Substitutions in a minibinder against a HicB family antitoxin

The target was a bacterial HicB family antitoxin from a type II toxin-antitoxin system.

Target sequence: MTDAARYPAQVFWTDQDEGFVAVAVDLPGCSAFGESQQEAINELQNAIRAWIKAATEAGNSIPDPSKPVEQSPHSGKLLLRMPKALHSKLAASAVAESVSLNQYIIYLLTQSQTERSLKSRSAKTSRVA

Starting binder sequence: MTYKELFKLQRKAIDAVEEFLGFYSIAKKSEGEEKKKAIEEMKKLQKEMEELFEEREKNGNKLSYPLGFMEFLVNLSKDKIKELEQ

Predicted complex (target, then binder):
């Protein structure tokens, strides 16, 4: 049984009520209101507990709490510059596989990275893209 | 309806569903008259939840975030009563 406090909450000011709406981003329809952020979060925890209890009785799966976005020193974005001939070959291969150029490049990089990991490197650290 | 007013309805619906599930547990473990009495209490609570949801619906789409939790509670309560009366 997952503690209600482990679910991420988004808390918003609303001018209409001059107060705060708290939303459990992982639990559809689960929200609450308070006149302070603390009150809204407390009421949201009550709503989360009720949501989980009701979903359990319905036989529904209960979403796990979302993890925070991991802060990586690398954004996952980069600019590649390459010879025209390589670019042309990659583009033709991507068309042949019915995928985007970006998808095809990612496939090749992942495959190569995995193969290098299996040759006596720590596979776990090398498999993270 | 404001979020303040909606939250009061939601709190009542949450209290009702907790009591409803208590009677549901009794009904699943019981036979005969005890089961029938538990189902009768469940029906009263389902009606209460339905009335709370209908009061929410009278106020239309004024709120920015959909609050589908009360509708889910009404549907859950109806389904559990049907299950027991099969």
């Amino acid at each position: 049984m997952t503690d209600a406090a482990r679910y991420p909450a988004q808390v918003f000011w609303t001018d209409q009520d001059e107060g705060f709406v708290a939303v459990a981003v992982d639990l559809p329809g689960c929200s609450a209101f308070g006149e302070s952020q603390q009150e809204a979060i407390n009421e949201l925890q009550n709503a989360i507990r009720a949501w989980i209890k009701a979903a359990t009785e319905a036989g529904n799966s209960i979403p796990d709490p979302s993890k925070p976005v991991e802060q990586s020193p690398h954004s996952g974005k980069l600019l590649l510059r390459m010879p025209k001939a390589l670019h042309s070959k990659l583009a033709a291969s991507a068309v042949a596989e019915s995928v985007s150029l970006n998808q095809y490049i990612i496939y090749l990089l992942t495959q190569s990275q995995t193969e290098r990991s299996l040759k006596s490197r720590s596979a776990k650290t090398s498999r993270v893209a | 309806m404001t979020y303040k007013e909606l939250f009061k309805l939601q709190r009542k619906a949450i209290d009702a569903v907790e009591e409803f599930l208590g009677f549901y547990s009794i009904a699943k473990k019981s036979e005969g008259e005890e089961k029938k009495k538990a189902i009768e209490e469940m029906k009263k609570l389902q009606k209460e939840m339905e009335e709370l949801f209908e009061e929410r619906e009278k106020n239309g789409n004024k709120l920015s975030y959909p609050l589908g939790f009360m509708e889910f509670l009404v549907n859950l309560s109806k389904d559990k009563i049907k299950e027991l009366e099969q």

All structures and binding outcomes reported here were computed, not measured in experiments.

The first mutant combined F7H and Q10L in binder helix 1, where F7 had rested against target A32 and F33 and Q10 had hydrogen-bonded to the backbone of target S31. It was predicted to perform better against the target than the starting design. The binder shifted, and H7 kept the old packing while hydrogen-bonding to S31 and the A32 backbone; L10 only grazed S31. Binder T2 and K4 gained hydrogen bonds to target D17, although binder Y3 lost target F33 and binder F69 lost target A50. A polar ring plausibly suited this target strand, but neither substitution was isolated. The mutant became the running best.

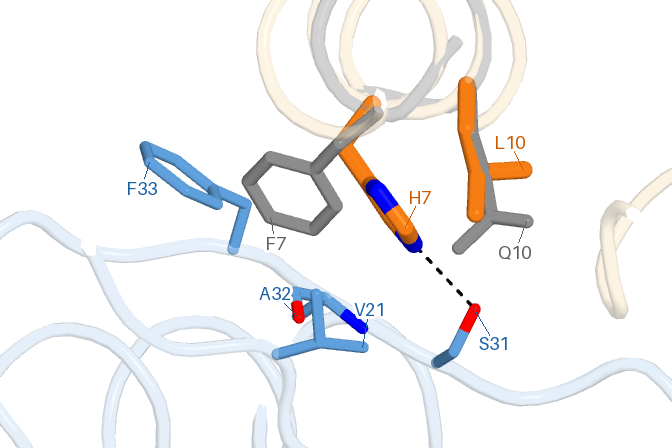
F7H and Q10L near target S31, A32 and F33, with old side chains in gray, new ones in orange and target residues in blue. These views use one predicted model apiece and draw its polar contacts as dashes; only those that persist from model to model count as bonds in the text.

I14A and Y65D changed a helix 1 residue that touched target A47 and A50 and a helix 3 residue that touched target V23. The prediction was a large regression from the running best, and the pair was dropped. No reliable binding arrangement emerged. Lost nonpolar contact or the new negative charge could have been responsible.

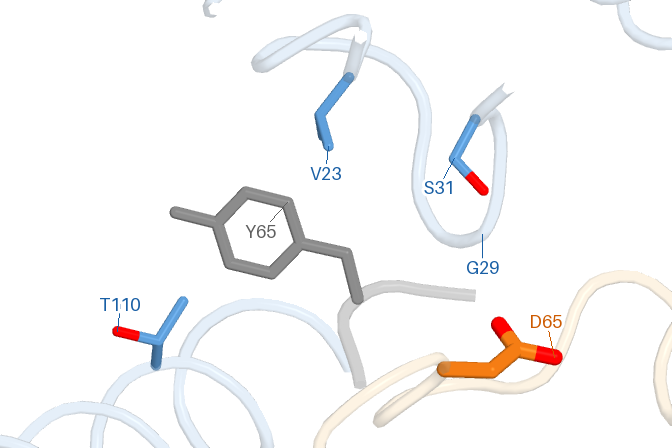
Y65D with target V23, G29, S31 and T110.

L73Y and L76Q lay in helix 3, where L73 had skimmed target A54 and L76 had packed against target A54 and A58. The predicted binding outlook was strongly negative, and neither was kept. The binder could not be placed with confidence. A polar glutamine may have matched the alanine surface poorly, or the larger tyrosine may have crowded it.

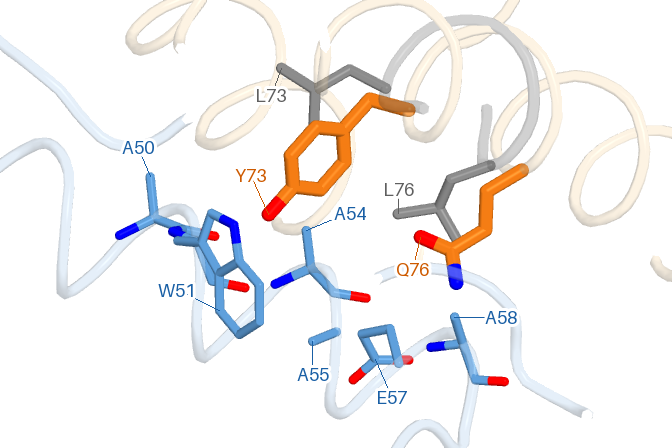
L73Y and L76Q overlaid on the earlier pose, near target A54 and A58.

K80F replaced a helix 3 lysine that lay against target E57 and hydrogen-bonded to its backbone. Predicted affinity declined sharply, so K80 stayed. The model gave no dependable complex. A phenylalanine side chain offers neither a hydrogen bond nor a positive charge beside the glutamate, which probably contributed.

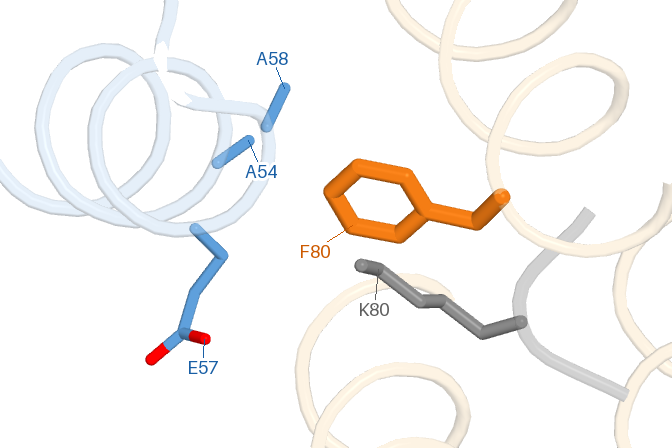
K80F with target A54, E57 and A58.

Y3H altered the start of helix 1, where the tyrosine contacted target T14 and V21 and made a backbone hydrogen bond to target D17. This mutant was predicted to perform far worse than the running best and was discarded. Its position on the target was uncertain. The smaller, more polar ring may have been a poor partner for V21.

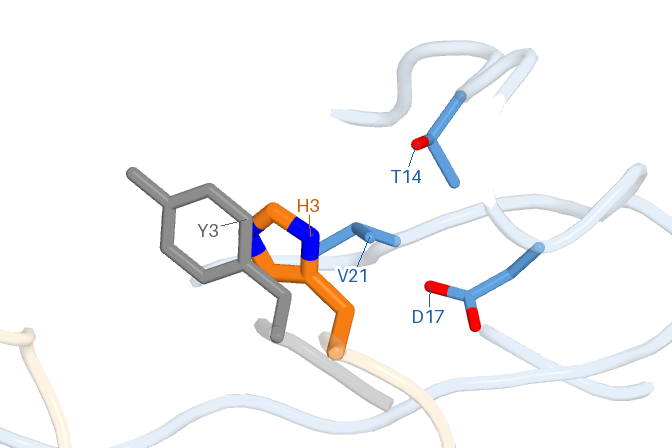
Y3H with target T14, D17 and V21.

The next mutant carried E18M in helix 1 with Y65Q and L76I in helix 3. On the target, E18 had brushed A50, Y65 had contacted V23, and L76 had covered A54 and A58. The computed result was a regression, leaving the running best unchanged. M18 packed against target A50 and K53, but Q65 had no stable partner and I76 reached only A58. Binder H7 also lost its hydrogen bond to target S31. These losses apparently outweighed the new packing.

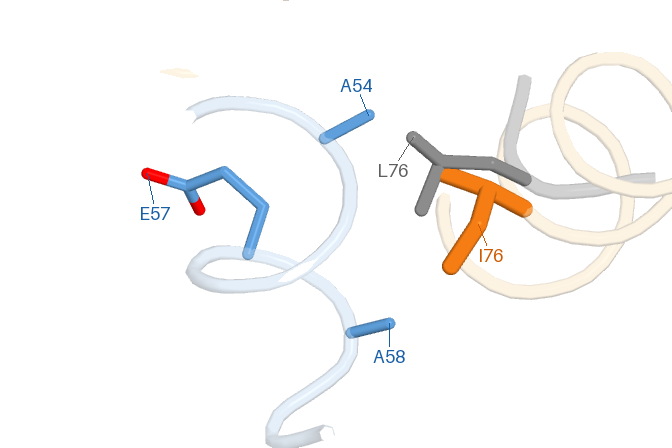
L76I with target A54, E57 and A58.

L10E and L76V replaced the helix 1 leucine that grazed target S31 and the helix 3 leucine over target A54 and A58. The modelled outlook for binding was much poorer, and both leucines were retained. No well-defined complex was obtained. The shorter valine might not have spanned both alanines, though its effect could not be separated from that of the added charge.

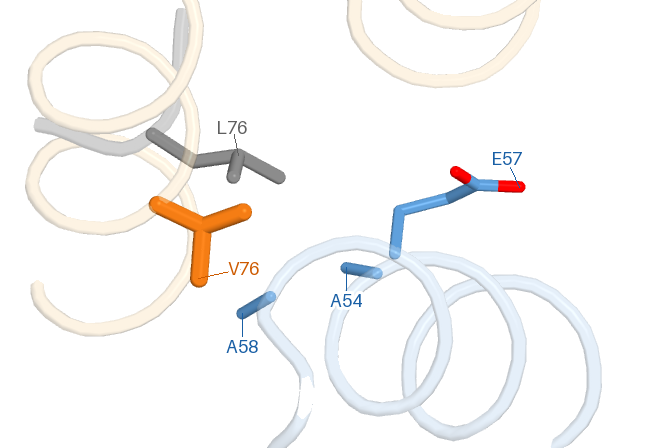
L76V with target A54, E57 and A58.

Y3N, R11P and E18D all fell in helix 1. Y3 had engaged target T14, D17 and V21, R11 had formed a salt bridge with target E43, and E18 had lightly touched target A50. Computed affinity fell steeply, and the set was rejected. With no trustworthy arrangement to inspect, the cause remained open, but proline both removes the positive charge and tends to break a helix.

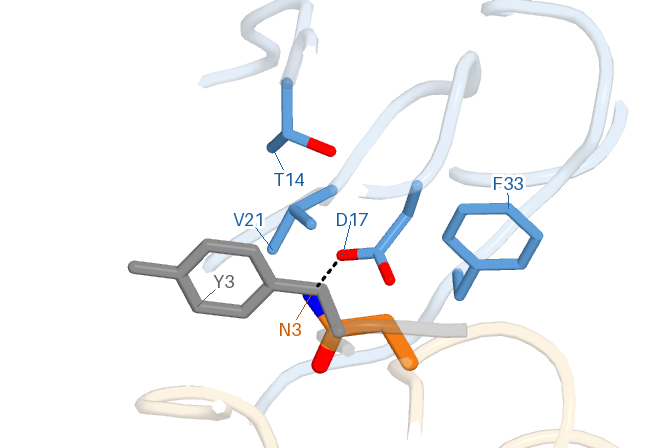
Y3N with target T14, D17, V21 and F33.

E18F and L21I lay further along helix 1, where E18 just reached target A50 and L21 rested on target K53 and E57. The mutant was predicted to perform worse than the running best and was not kept. F18 contacted target R49, A50 and K53, and I21 retained the leucine's partners. However, the binder shifted and its H7 exchanged the hydrogen bond with target S31 for one with the F33 backbone, which may have offset the added packing.

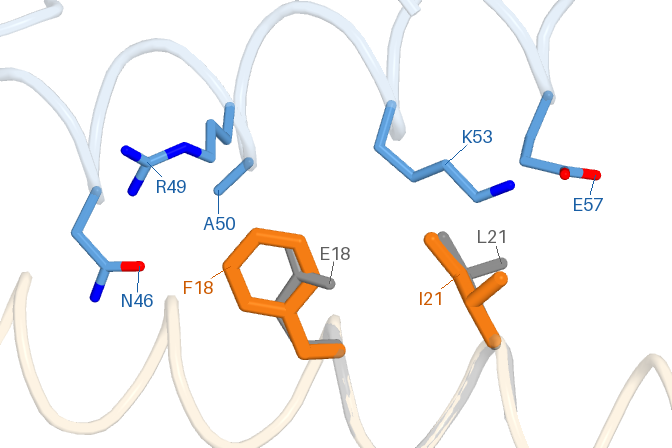
E18F and L21I with target R49, A50, K53 and E57.

L63I, Y65A and L76N changed a loop residue with no consistent target contact, the helix 3 tyrosine on target V23, and the leucine on target A54 and A58. The prediction was a large step back, and the mutant was set aside. Its binding mode was unresolved. A polar asparagine facing the alanines was one plausible cause.

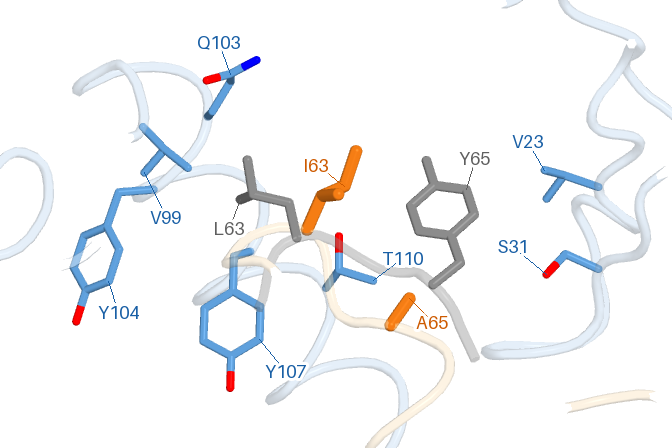
L63I and Y65A overlaid on the earlier pose, with target residues including V23, S31 and Y107.

L10Y put an aromatic ring in helix 1 where leucine had made only marginal contact with target S31. The predicted outlook was strongly unfavorable, so L10 remained. The binder had no reliable placement. Tyrosine may have been too bulky, but the old contact did not explain so large a loss.

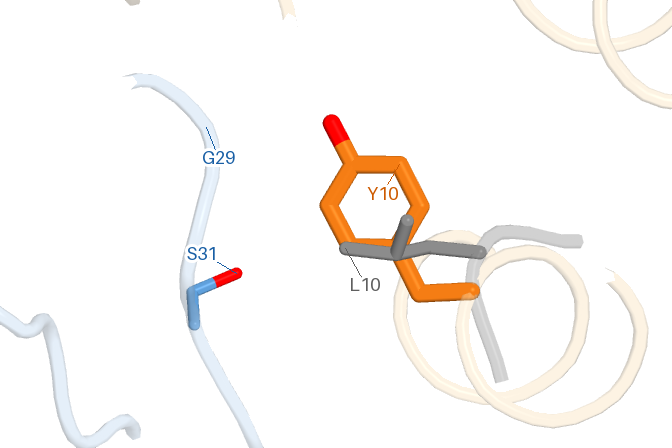
L10Y with target G29 and S31.

F72W enlarged a helix 3 ring that lay against target A54, A55, A58 and L118. Predicted affinity dropped greatly, and F72 was kept. W72 still covered the alanines and reached target N60 instead of L118, while binder H7 lost its hold on target S31. The larger ring may have disturbed the fit elsewhere along the interface.

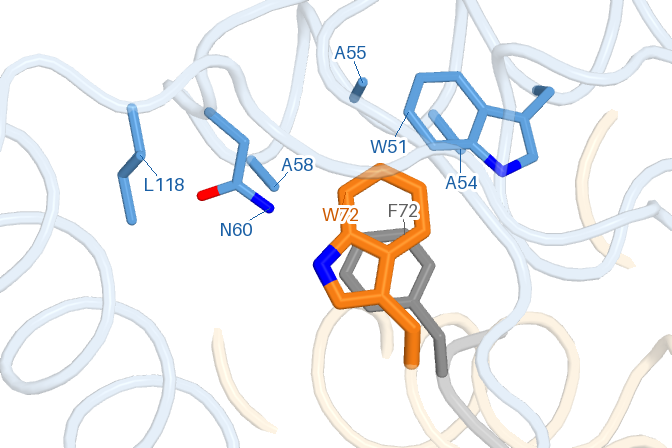
F72W with target A54, A55, A58, N60 and L118.

E18M was then made alone, replacing the helix 1 glutamate that brushed target A50. It was predicted to perform better than the running best and was carried forward. The binder shifted and M18 packed against target A50 and K53, although binder F72 lost target L118. The flexible, nonpolar methionine probably suited the alanine and the hydrocarbon part of the lysine. This suggested that the earlier regression with E18M had come from Y65Q, L76I or both.

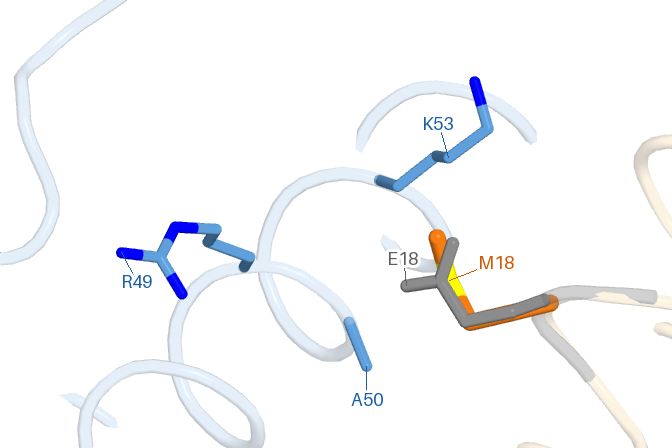
E18M with target R49, A50 and K53.

F72H changed the helix 3 phenylalanine, which now covered target A54, A55 and A58. The computed outcome was a severe regression, and the substitution was dropped. No convincing complex was found. Together with the tryptophan result, this suggested that the alanine patch favored a nonpolar ring of phenylalanine's size.

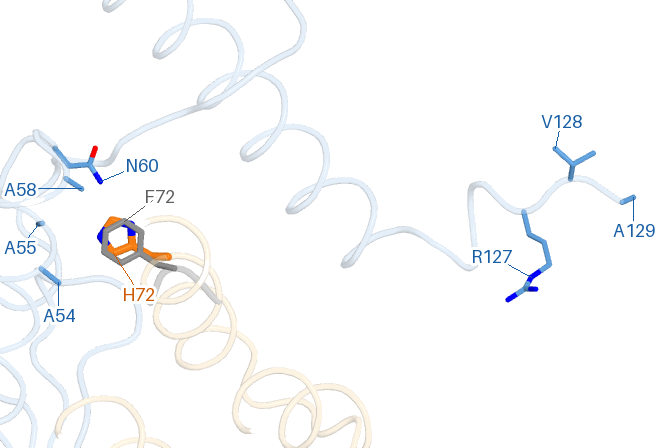
F72H with target A54, A55, A58 and N60.

R11K, I14N and L21F were combined in helix 1. On the target, R11 had paired with E43, I14 had contacted A47 and A50, and L21 had contacted K53 and E57. The predicted outlook was positive, and this mutant became the running best. K11 kept the salt bridge, N14 touched only A50, and F21 lay against K53 and E57. As the binder shifted, its V17 reached target A50, its H7 lost the hydrogen bond to target A32, and its F72 lost target A55. The F21 ring may have covered the long target side chains more fully, but no single substitution could be credited.

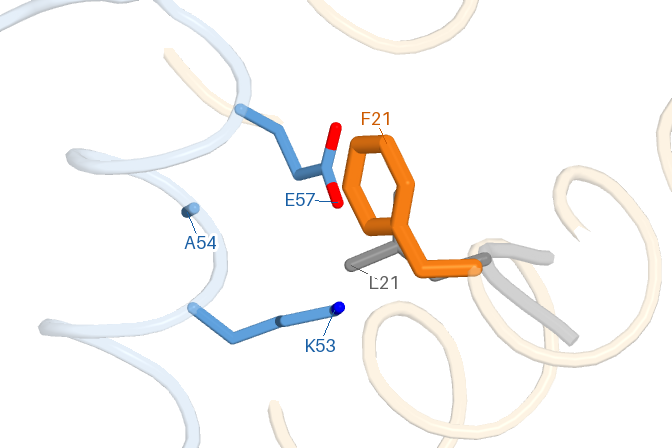
L21F with target K53, A54 and E57.

H7Y replaced the helix 1 histidine that sat against target V21, S31, A32 and F33 and hydrogen-bonded to S31. Modelled affinity declined, so H7 stayed. Y7 had the same partners and also hydrogen-bonded to S31, so the contacts did not explain the difference.

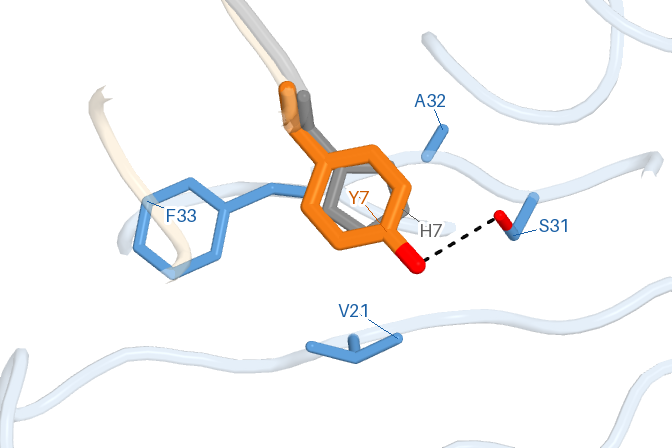
H7Y with target V21, S31, A32 and F33.

Y65A alone removed a helix 3 ring that by now only skimmed target V23 and S31. The mutant was predicted to outperform the running best and replaced it. A65 lightly touched target P28 and G29, the binder shifted, and its V17 left target A50. A small, helix-favoring residue may have let helix 3 settle against this target loop. The earlier loss with Y65A therefore more likely reflected L63I or L76N, although the surrounding sequence had since changed.

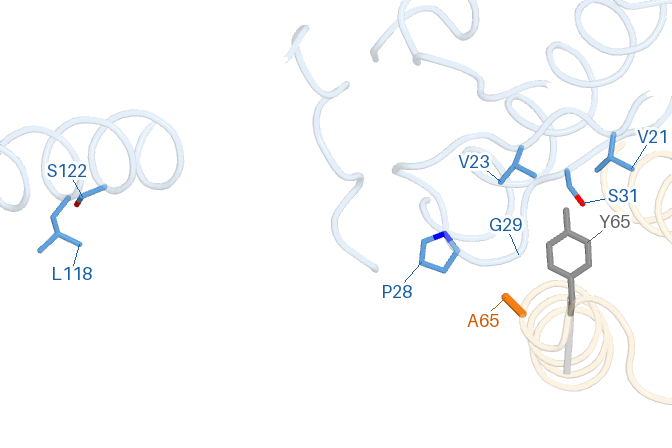
Y65A with target V23, P28, G29 and S31.

Y3L replaced the helix 1 tyrosine that contacted target T14 and V21 and made a backbone hydrogen bond to target D17. The prediction was essentially no change from the running best, and Y3 was retained. In a shifted arrangement, L3 kept the hydrogen bond and the V21 contact but lost T14. Given the histidine result, nonpolar packing on V21 seemed to matter more than an aromatic ring.

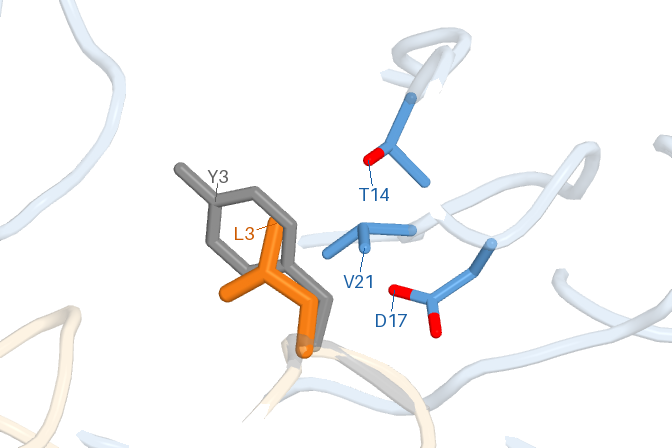
Y3L with target T14, D17 and V21.

The best design overall carried F7H, Q10L, R11K, I14N, E18M, L21F and Y65A. It was predicted to bind far better than the starting design, with a confidently modelled interface.

Final binder sequence: MTYKELHKLLKKANDAVMEFFGFYSIAKKSEGEEKKKAIEEMKKLQKEMEELFEEREKNGNKLSAPLGFMEFLVNLSKDKIKELEQ

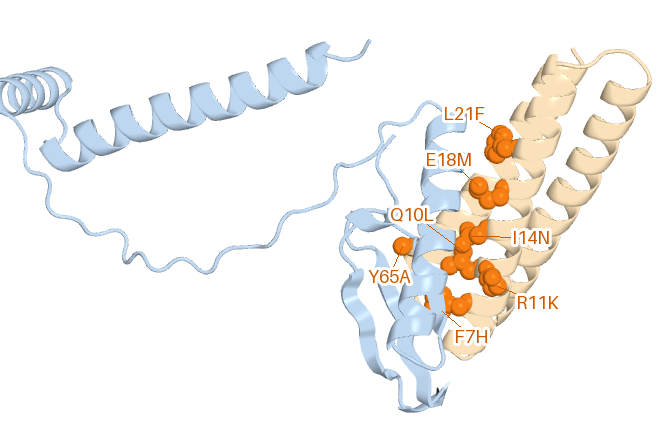
The final complex, with the target in pale blue, the binder in pale orange and side chains that differ from the start as orange spheres.

Taken together, the predictions favored a binder that met the target's strands and nearby acidic residues with a mix of polar bonds and packing. Binder T2, Y3 and K4 hydrogen-bonded to target D17, while binder K4 and K11 formed salt bridges with target E35 and E43, respectively. Position 3 suited tyrosine or leucine against target V21. Position 7 did best with histidine bonded to target S31, accompanied by leucine at position 10.

Along the target's alanine-rich helix, the predictions favored mostly nonpolar side chains of matched size. Binder M18 and F21 covered target A50, K53 and E57, binder F69 met target G29, W51 and A54, and binder F72 and L76 covered target A54 and A58. Lysine at position 80 supplied a hydrogen bond to the target E57 backbone. Position 14 tolerated asparagine, and position 65 favored alanine over tyrosine.

The predictions argued against histidine at binder position 3, tyrosine at 7 or 10, tryptophan or histidine at 72, and phenylalanine at 80. Proline in helix 1 and every replacement of L76 also fared poorly, though only tried alongside other substitutions. Extra bulk was no assurance of better predicted binding, particularly when it came with the loss of the hydrogen bond between binder H7 and target S31.